Designing a minibinder for an SGNH hydrolase-type esterase

A protein surface that mixes charged side chains, exposed backbone and nonpolar patches poses a chemical problem: a binder must cover the greasy parts while compensating polar groups for the water they lose. The site considered here is such a surface, on an SGNH hydrolase-type esterase domain-containing protein from Bacillota.

The target sequence is: MKKKKIVMFGDSLTDYFPMEKLSDIDAEFINSGVAGNTVPEMKARVRYDVLSFRPDIVIMQGGANDFQMSLYRGSKVVAGQLADLGERIRRELPEVKIYIESLYPAYTKRLGNMPSWAKEKSNEEIRRINEEIRRQCKERRIEYVDMYSRLAGEDGELPLQYTVDGIHLTDAAYDIVSGCLHELLRDII

The starting minibinder, 91 residues long, is: MEVKEIMKKILEELKKKFNPNEPAEAKVKDGDKEIVARLFPRKNPMTVFKVDDEETPDVVYFPFEKEPVDLSKLSEEDLKKLEEAIKEVLK

The two are predicted to dock like this:
Amino acid sequence: MKKKKIVMFGDSLTDYFPMEKLSDIDAEFINSGVAGNTVPEMKARVRYDVLSFRPDIVIMQGGANDFQMSLYRGSKVVAGQLADLGERIRRELPEVKIYIESLYPAYTKRLGNMPSWAKEKSNEEIRRINEEIRRQCKERRIEYVDMYSRLAGEDGELPLQYTVDGIHLTDAAYDIVSGCLHELLRDII
Amino acid sequence: MEVKEIMKKILEELKKKFNPNEPAEAKVKDGDKEIVARLFPRKNPMTVFKVDDEETPDVVYFPFEKEPVDLSKLSEEDLKKLEEAIKEVLK
Repeated sequence: MKKKKIVMFGDSLTDYFPMEKLSDIDAEFINSGVAGNTVPEMKARVRYDVLSFRPDIVIMQGGANDFQMSLYRGSKVVAGQLADLGERIRRELPEVKIYIESLYPAYTKRLGNMPSWAKEKSNEEIRRINEEIRRQCKERRIEYVDMYSRLAGEDGELPLQYTVDGIHLTDAAYDIVSGCLHELLRDII
Repeated sequence: MEVKEIMKKILEELKKKFNPNEPAEAKVKDGDKEIVARLFPRKNPMTVFKVDDEETPDVVYFPFEKEPVDLSKLSEEDLKKLEEAIKEVLK
């Protein structure tokens, strides 16, 4: 039986994922995360970093950098771009299984004297974007993965112990993400 | 402004801003347009796009020949890729 090929496609949250946490899964993983990417930038490289591998599974997340930029055009636009990108991948690879993850929560409180990359952003806007991603994935019959709820604490924030700067994850937080990926992949590998 | 002059300004700004742990961004005004180049250090691909008021910009993506990139030692092929990306976004 051939190993499944799985592309992880995204920005810094994908780029920095510690791939050894998936080493117990009998599949070929390709990390196609690029720190700082917006969704239009992911689209621009989709042929080189996703389609060329002809994966069986694509797990995609993006949009966090988009809403932090002056070019942010609203939650419906970002969600639409993600869903359109998923549809393009499926059109090019008709047998592929595609998952689109939510945006992850942020820790938005002050981090002493260190700048927080998320201090000017709100989890309310992140949740608004996530609702649009969920809705548009449903419309396109693309599987949605609610990573936000797996990471957020009772106050809706990314817990302080799970972040180094308000948005990037500690190793402990990546254990949670890895656990979710194991659950997702258990029945389809 | 000439394409090569835009390219020179982009490279000068990226060299000042480059950090192996963070993306770097250069912006060059050309009349009422703004050309943006972004360099992504961990995998060192580069994107170039034009900002105007109307729509989400089309993004041109290209990888450099070597990773990690040394902006002081770009090959003629990498310089041509950047020049062509700027020409494309200026169309």

All structures and binding effects described here are inferred by computation, and none is measured. Each design makes substitutions in the baseline, meaning the best binder so far.

1. Is Y61F predicted to raise, lower or preserve binding to the target? It raises it, and the design becomes the baseline. On the binder's fourth strand, Phe61 lies against the target's Ala44, Arg45 and Tyr48, just as tyrosine does. Only a hydroxyl is removed, so a plausible inference is that this helical patch prefers a ring with no polar group to bury.

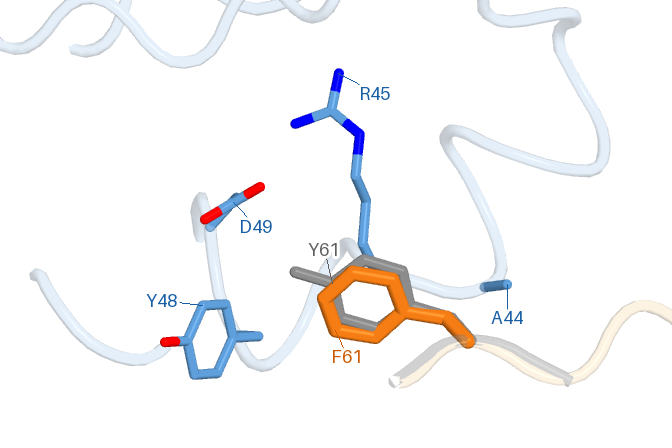
Y61F is shown with the old side chain in gray, the new one in orange, and target residues Ala44, Arg45, Tyr48 and Asp49 in blue. In every panel, a dashed line is a polar contact in that particular model; some don't hold up in repeat predictions, and the text doesn't count them.

2. Is the design with N21E, R38L and K43R expected to bind less well than the baseline? Yes, far less well by prediction, and it has no reliable bound structure. In the baseline, binder Arg38 forms a salt bridge with target Glu41, binder Lys43 pairs with target Asp15, and binder Asn21 only grazes target Tyr16. Leucine cannot replace a salt bridge, which may matter, but the substitutions cannot be judged separately.

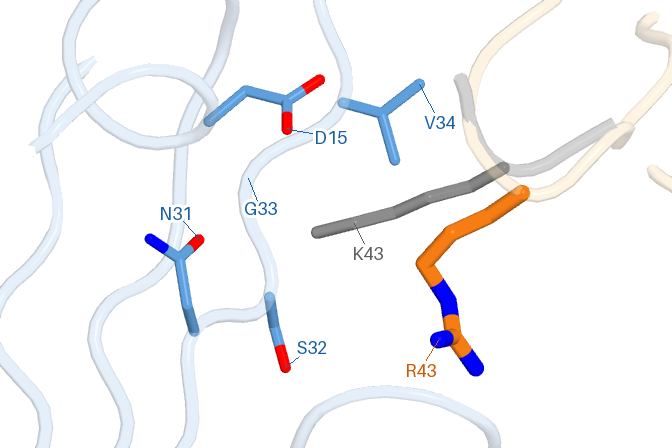
K43R is overlaid on the baseline's pose beside target Asp15, Asn31, Gly33 and Val34.

3. If a design with A24S, T56P and E65D were built, would it be expected to beat the baseline at binding? Most likely, yes, and all three substitutions are carried forward. Binder Thr56 hydrogen-bonds to target Gln81, whereas Pro56 rests against both Gln81 and target Val77. The binder's Asp52 and Asp53 also gain backbone hydrogen bonds with target Arg73. Proline may stiffen this loop helpfully, although positions 24 and 65 could contribute without steady target contact.

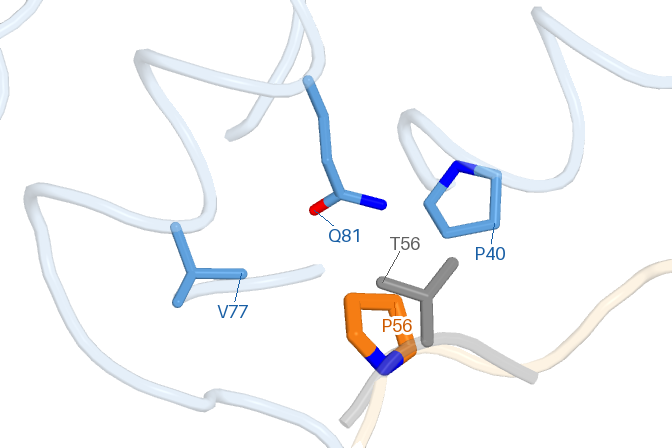
T56P appears with target Pro40, Val77 and Gln81.

4. Do K43T and V59N together raise, lower or preserve predicted binding? They lower it sharply, leaving the binder's placement uncertain. In the baseline, binder Lys43 reaches the target's Asp15 and the backbone of its Asn31 and Gly33, while binder Val59 nestles against target Pro40, Glu41 and Ala44. Threonine lacks lysine's reach and charge, and asparagine puts an amide where a nonpolar group fits. Either could be costly.

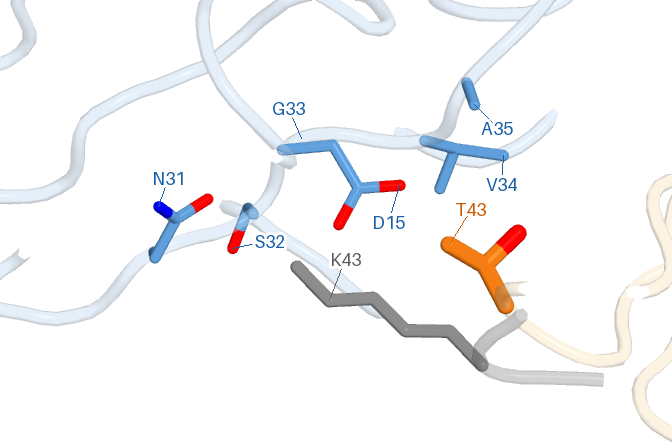
K43T appears with target Asp15 and the stretch from Asn31 to Ala35.

5. Is the design with R38E and K43I expected to bind less well than the baseline? Yes, much less well, and no dependable complex emerges. Both substitutions remove a positive charge that faces a target carboxylate, Glu41 for binder Arg38 and Asp15 for binder Lys43. Glutamate would probably be repelled there, and isoleucine's side chain cannot hydrogen-bond to the target's backbone.

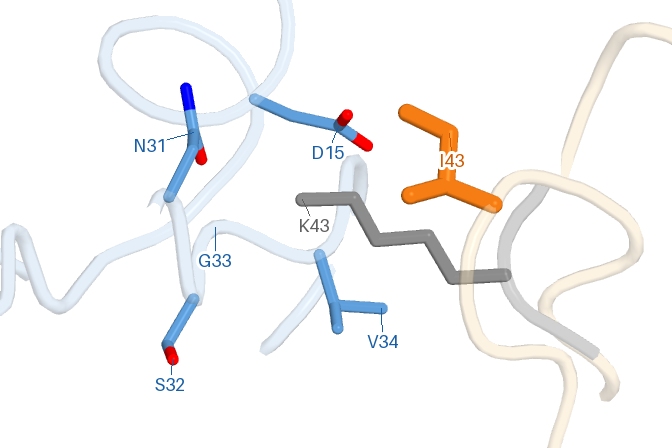
K43I is laid onto the baseline's pose near target Asp15, Asn31 and Gly33.

6. Would a binder made with F40A and F49K outdo the baseline? Probably not; it is predicted to fall far short, with no well-defined way of docking. In the baseline, binder Phe40 covers target Val34, Gly36 and Glu41, and binder Phe49 meets target Leu71. Shrinking one ring to a methyl group and swapping the other for a charged chain presumably strips nonpolar packing from the binder's sheet.

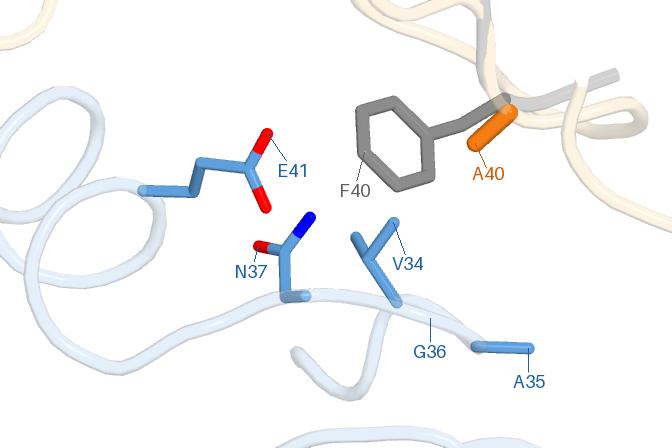
F40A is superimposed on the baseline's pose by target Val34, Gly36 and Glu41.

7. Does combining F40Y, R42V and D53H strengthen, weaken or preserve modelled binding? It greatly weakens predicted binding, and the new contacts cannot be trusted. The baseline's Arg42 pairs with target Asp15 and leans on target Tyr16, and valine cannot supply that charge. The added hydroxyl at binder position 40, or a disturbance where binder Asp53 bonds to target Arg73, could also be responsible.

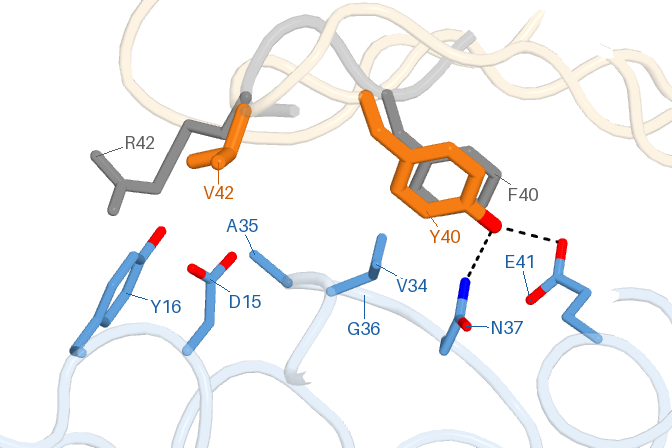
F40Y and R42V appear with target Asp15, Tyr16, Val34, Gly36 and Glu41.

8. Is the F61Y design predicted to bind less well than the baseline? Yes, far less well in the model. The restored tyrosine still touches target Ala44, Arg45 and Tyr48, but binder Pro56 loses contact with target Val77, as does binder Pro63 with target Tyr48. Accommodating the hydroxyl may shift the binder enough to loosen other packing, which agrees with the first design's preference for phenylalanine.

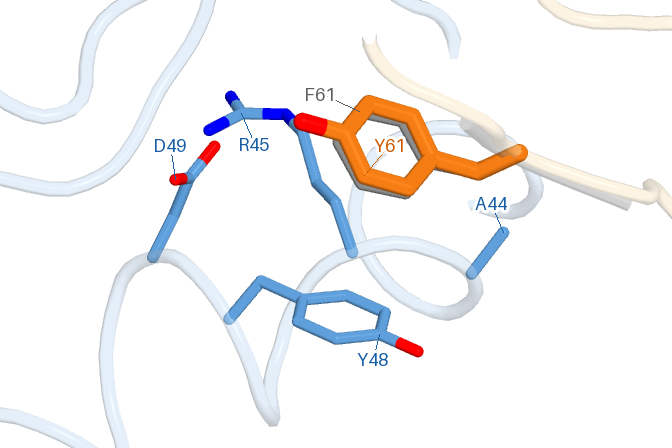
F61Y is drawn beside target Ala44, Arg45, Tyr48 and Asp49.

9. Assuming a design with E54N and P57T were built, would it be expected to beat the baseline? Yes, it is predicted to bind better, and it becomes the new baseline. Binder residue 54 trades a glancing contact with target Arg73 for one with target Leu71, and residue 57 stops brushing target Pro40. Binder Glu55 gains a salt bridge to Arg73, while the backbone bonds from binder Asp52 and Asp53 disappear, along with Pro56's packing against target Val77. The loop seems to rearrange, but this exchange does not clearly explain the gain.

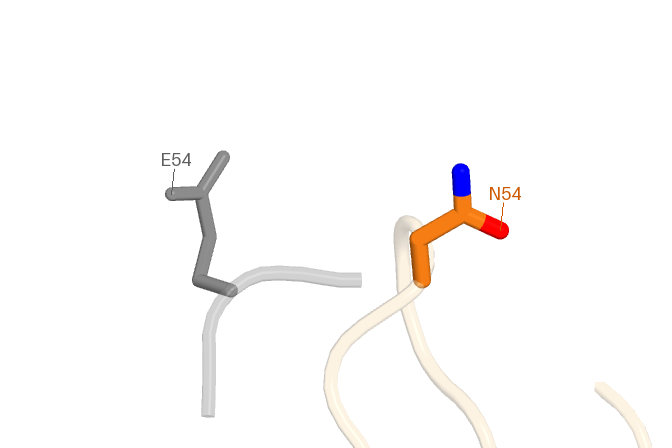
E54N is shown with the old binder laid onto the new pose and no target residue near enough to draw.

10. Does D30N raise, lower or preserve computed binding? It lowers it by a wide margin, so the binder keeps Asp30. Neither side chain at this first-strand position makes steady contact with the target, and the interface offers no explanation. An effect on the binder's own fold or charge balance is conceivable.

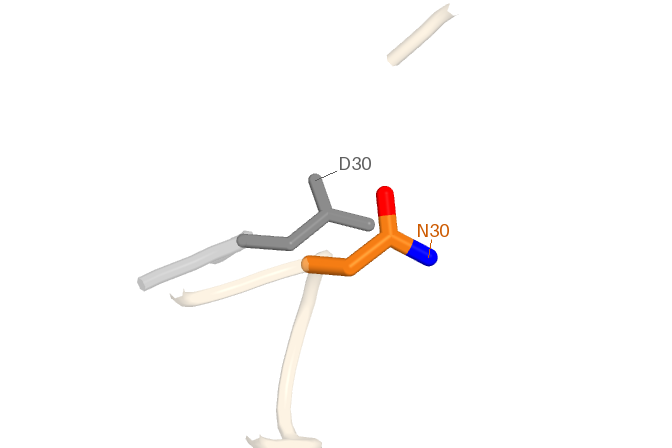
D30N is shown with no target residue close enough to draw.

11. Is the design with P45T and D58N expected to bind less well than the baseline? No, it is predicted to bind better, and both substitutions stay. Binder Pro45 sits against target Val34, which Thr45 only skims. Binder Asp58 has a marginal contact with the target's own Lys43, and Asn58 has no steady partner. These lighter contacts do not account for the improvement.

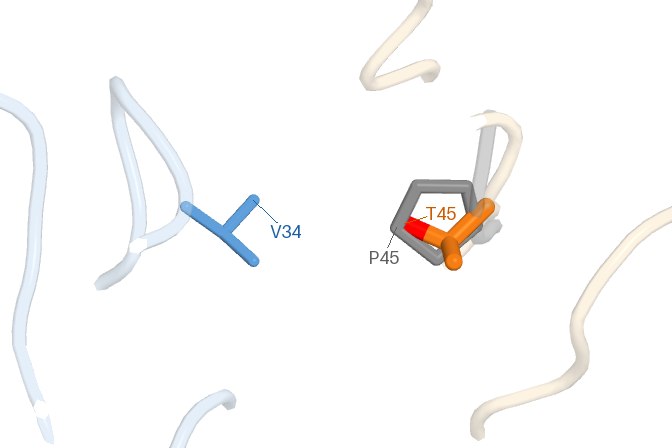
P45T appears next to target Val34.

12. Would a binder carrying F40V and F61D beat the baseline? Probably not; it is expected to be far weaker, and it finds no convincing position on the target. Valine offers less surface than binder Phe40 spreads over target Val34, Gly36 and Glu41. Aspartate replaces the ring lying along target Ala44, Arg45 and Tyr48 with a small charged group. The loss of aromatic packing is a likely cause, though each position's share is unknown.

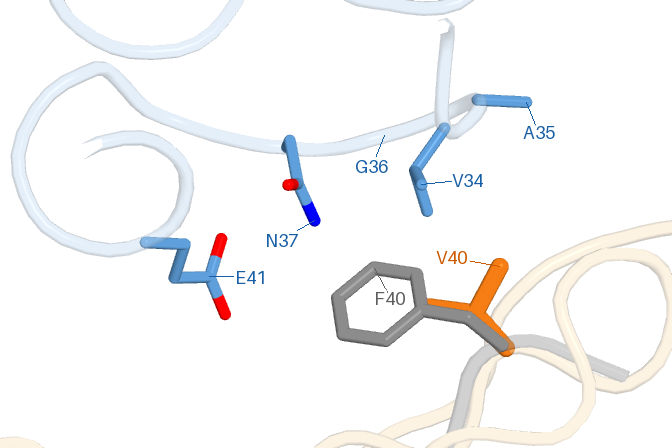
F40V is overlaid on the baseline's pose near target Val34, Gly36 and Glu41.

13. Do R42H and T47Y improve, reduce or preserve predicted binding? They reduce it severely, and the bound arrangement is unresolved. The baseline's Thr47 tucks against target Glu41 and hydrogen-bonds to it, in a space that may be too tight for tyrosine. Histidine, shorter than arginine and mostly neutral, is also unlikely to maintain binder Arg42's salt bridge with target Asp15.

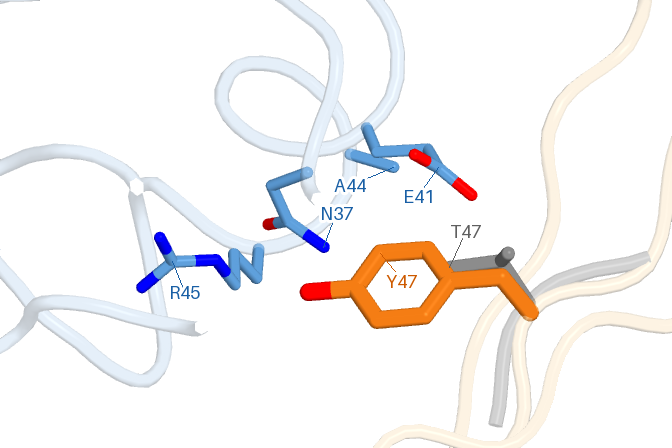
T47Y is laid onto the baseline's pose among target Asn37, Glu41, Ala44 and Arg45.

14. Is the design with R42V and P56W predicted to be a poorer binder than the baseline? Yes, it is modelled as much poorer. Binder Trp56 spreads across target Thr38, Pro40, Met69 and Leu71, where Pro56 just grazes Leu71. However, binder Val42 loses arginine's contacts with target Asp15 and Tyr16, and binder Lys43 loses its bond to the backbone of target Asn31. Either the added packing fails to repay these losses or the bulky ring is itself unhelpful.

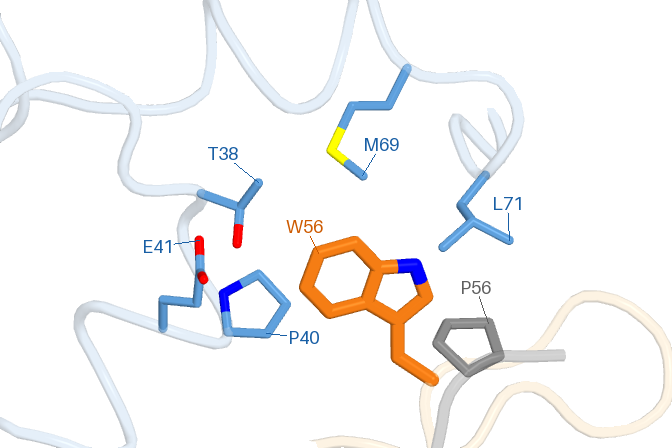
P56W appears with target Thr38, Pro40, Glu41, Met69 and Leu71.

15. If the T57P design were made, would it be expected to surpass the baseline at binding? Most likely, yes, and it takes over as the baseline. Binder Thr57 has no steady partner, whereas Pro57 presses against target Pro40. The binder's Asp52 and Asp53 regain their backbone bonds with target Arg73, and its Pro56 again meets target Val77. In exchange, binder Glu55 releases Arg73 and binder Lys43 releases target Asn31. This reversal suggests that the ninth design's gain owes more to E54N than to P57T, though the surrounding sequence differs.

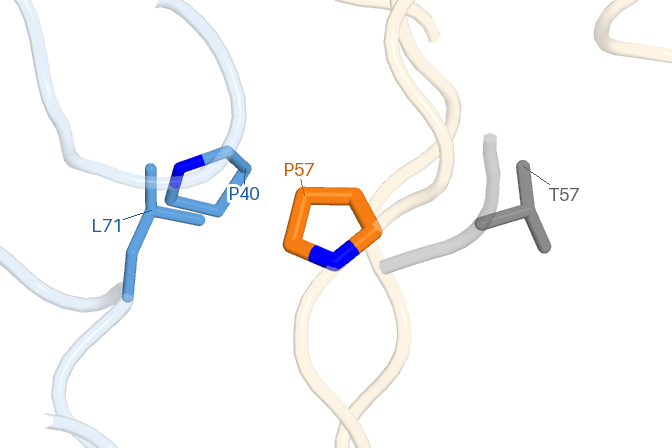
T57P is drawn with target Pro40 and Leu71.

16. Are V59M and P63F predicted to raise, lower or preserve binding? They lower it greatly. Binder Met59 keeps valine's contacts with target Pro40 and Glu41 but loses Ala44, while binder Phe63 meets target Tyr48 as proline does. Binder Pro56 also comes away from target Val77 and Gln81, so the larger side chains may be propping the surfaces apart.

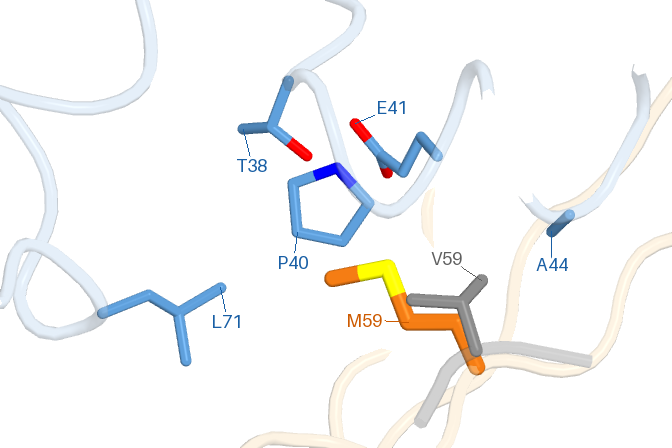
V59M appears with target Thr38, Pro40, Glu41, Ala44 and Leu71.

17. Is the M7V design expected to bind less well than the baseline? No, it is predicted to bind about as well, and the baseline is retained. Position 7 lies in the binder's first helix, where neither methionine nor valine steadily touches the target. Exchanging nonpolar side chains there appears to be tolerated.

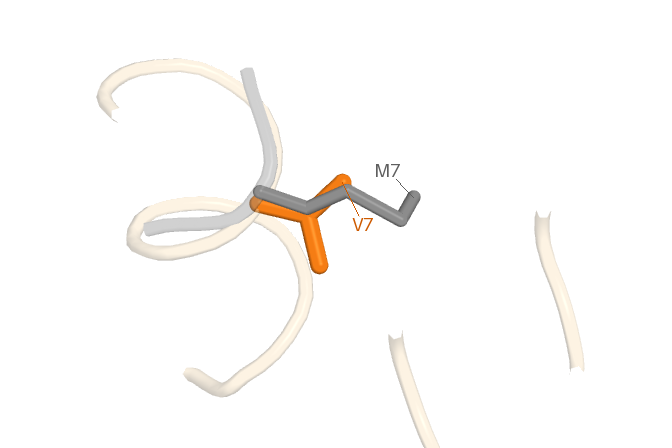
M7V is shown without target residues, as none lies close enough.

The best binder overall is design 15, which is predicted to bind far better than the starting sequence. It carries A24S, P45T, E54N, T56P, D58N, Y61F and E65D.

Its sequence is: MEVKEIMKKILEELKKKFNPNEPSEAKVKDGDKEIVARLFPRKNTMTVFKVDDNEPPNVVFFPFDKEPVDLSKLSEEDLKKLEEAIKEVLK

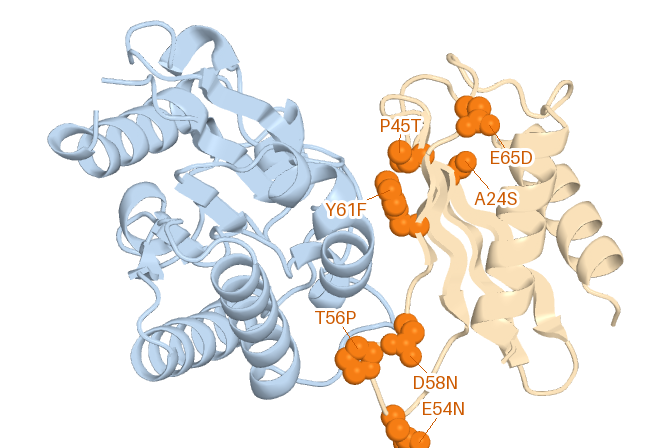
The final complex shows the target in pale blue and the binder in pale orange, with side chains that differ from the start as orange spheres.

Against this target, the predictions favor long, positively charged side chains facing the acidic residues. Binder Arg38 pairs with target Glu41, and binder Arg42 and Lys43 pair with target Asp15. Arg38 and Lys43 also bond to the target's backbone, at Gly36 and Gly33 respectively, while the binder's small, polar Thr47 bonds to Glu41.

Around these polar contacts, the predictions favor closely fitted nonpolar groups: binder Phe40 on target Val34, Phe49 on target Leu71, and compact Val59 and Pro63 along the target helix running from Pro40 to Tyr48. Binder Pro56 and Pro57 suit the loop that packs against target Val77, Gln81 and Pro40 and makes backbone bonds with target Arg73. The clearest interface preferences are for Phe61 over tyrosine, against target Ala44, Arg45 and Tyr48, and for Pro57 over threonine, since each is tested alone. The others rest on combined substitutions.

The predictions argue against removing the positive charges, shrinking the aromatic residues or making them polar, and crowding binder positions 47, 56, 59 and 63. They also favor keeping binder Asp30, a reminder that a residue with no steady target contact is not always free to change.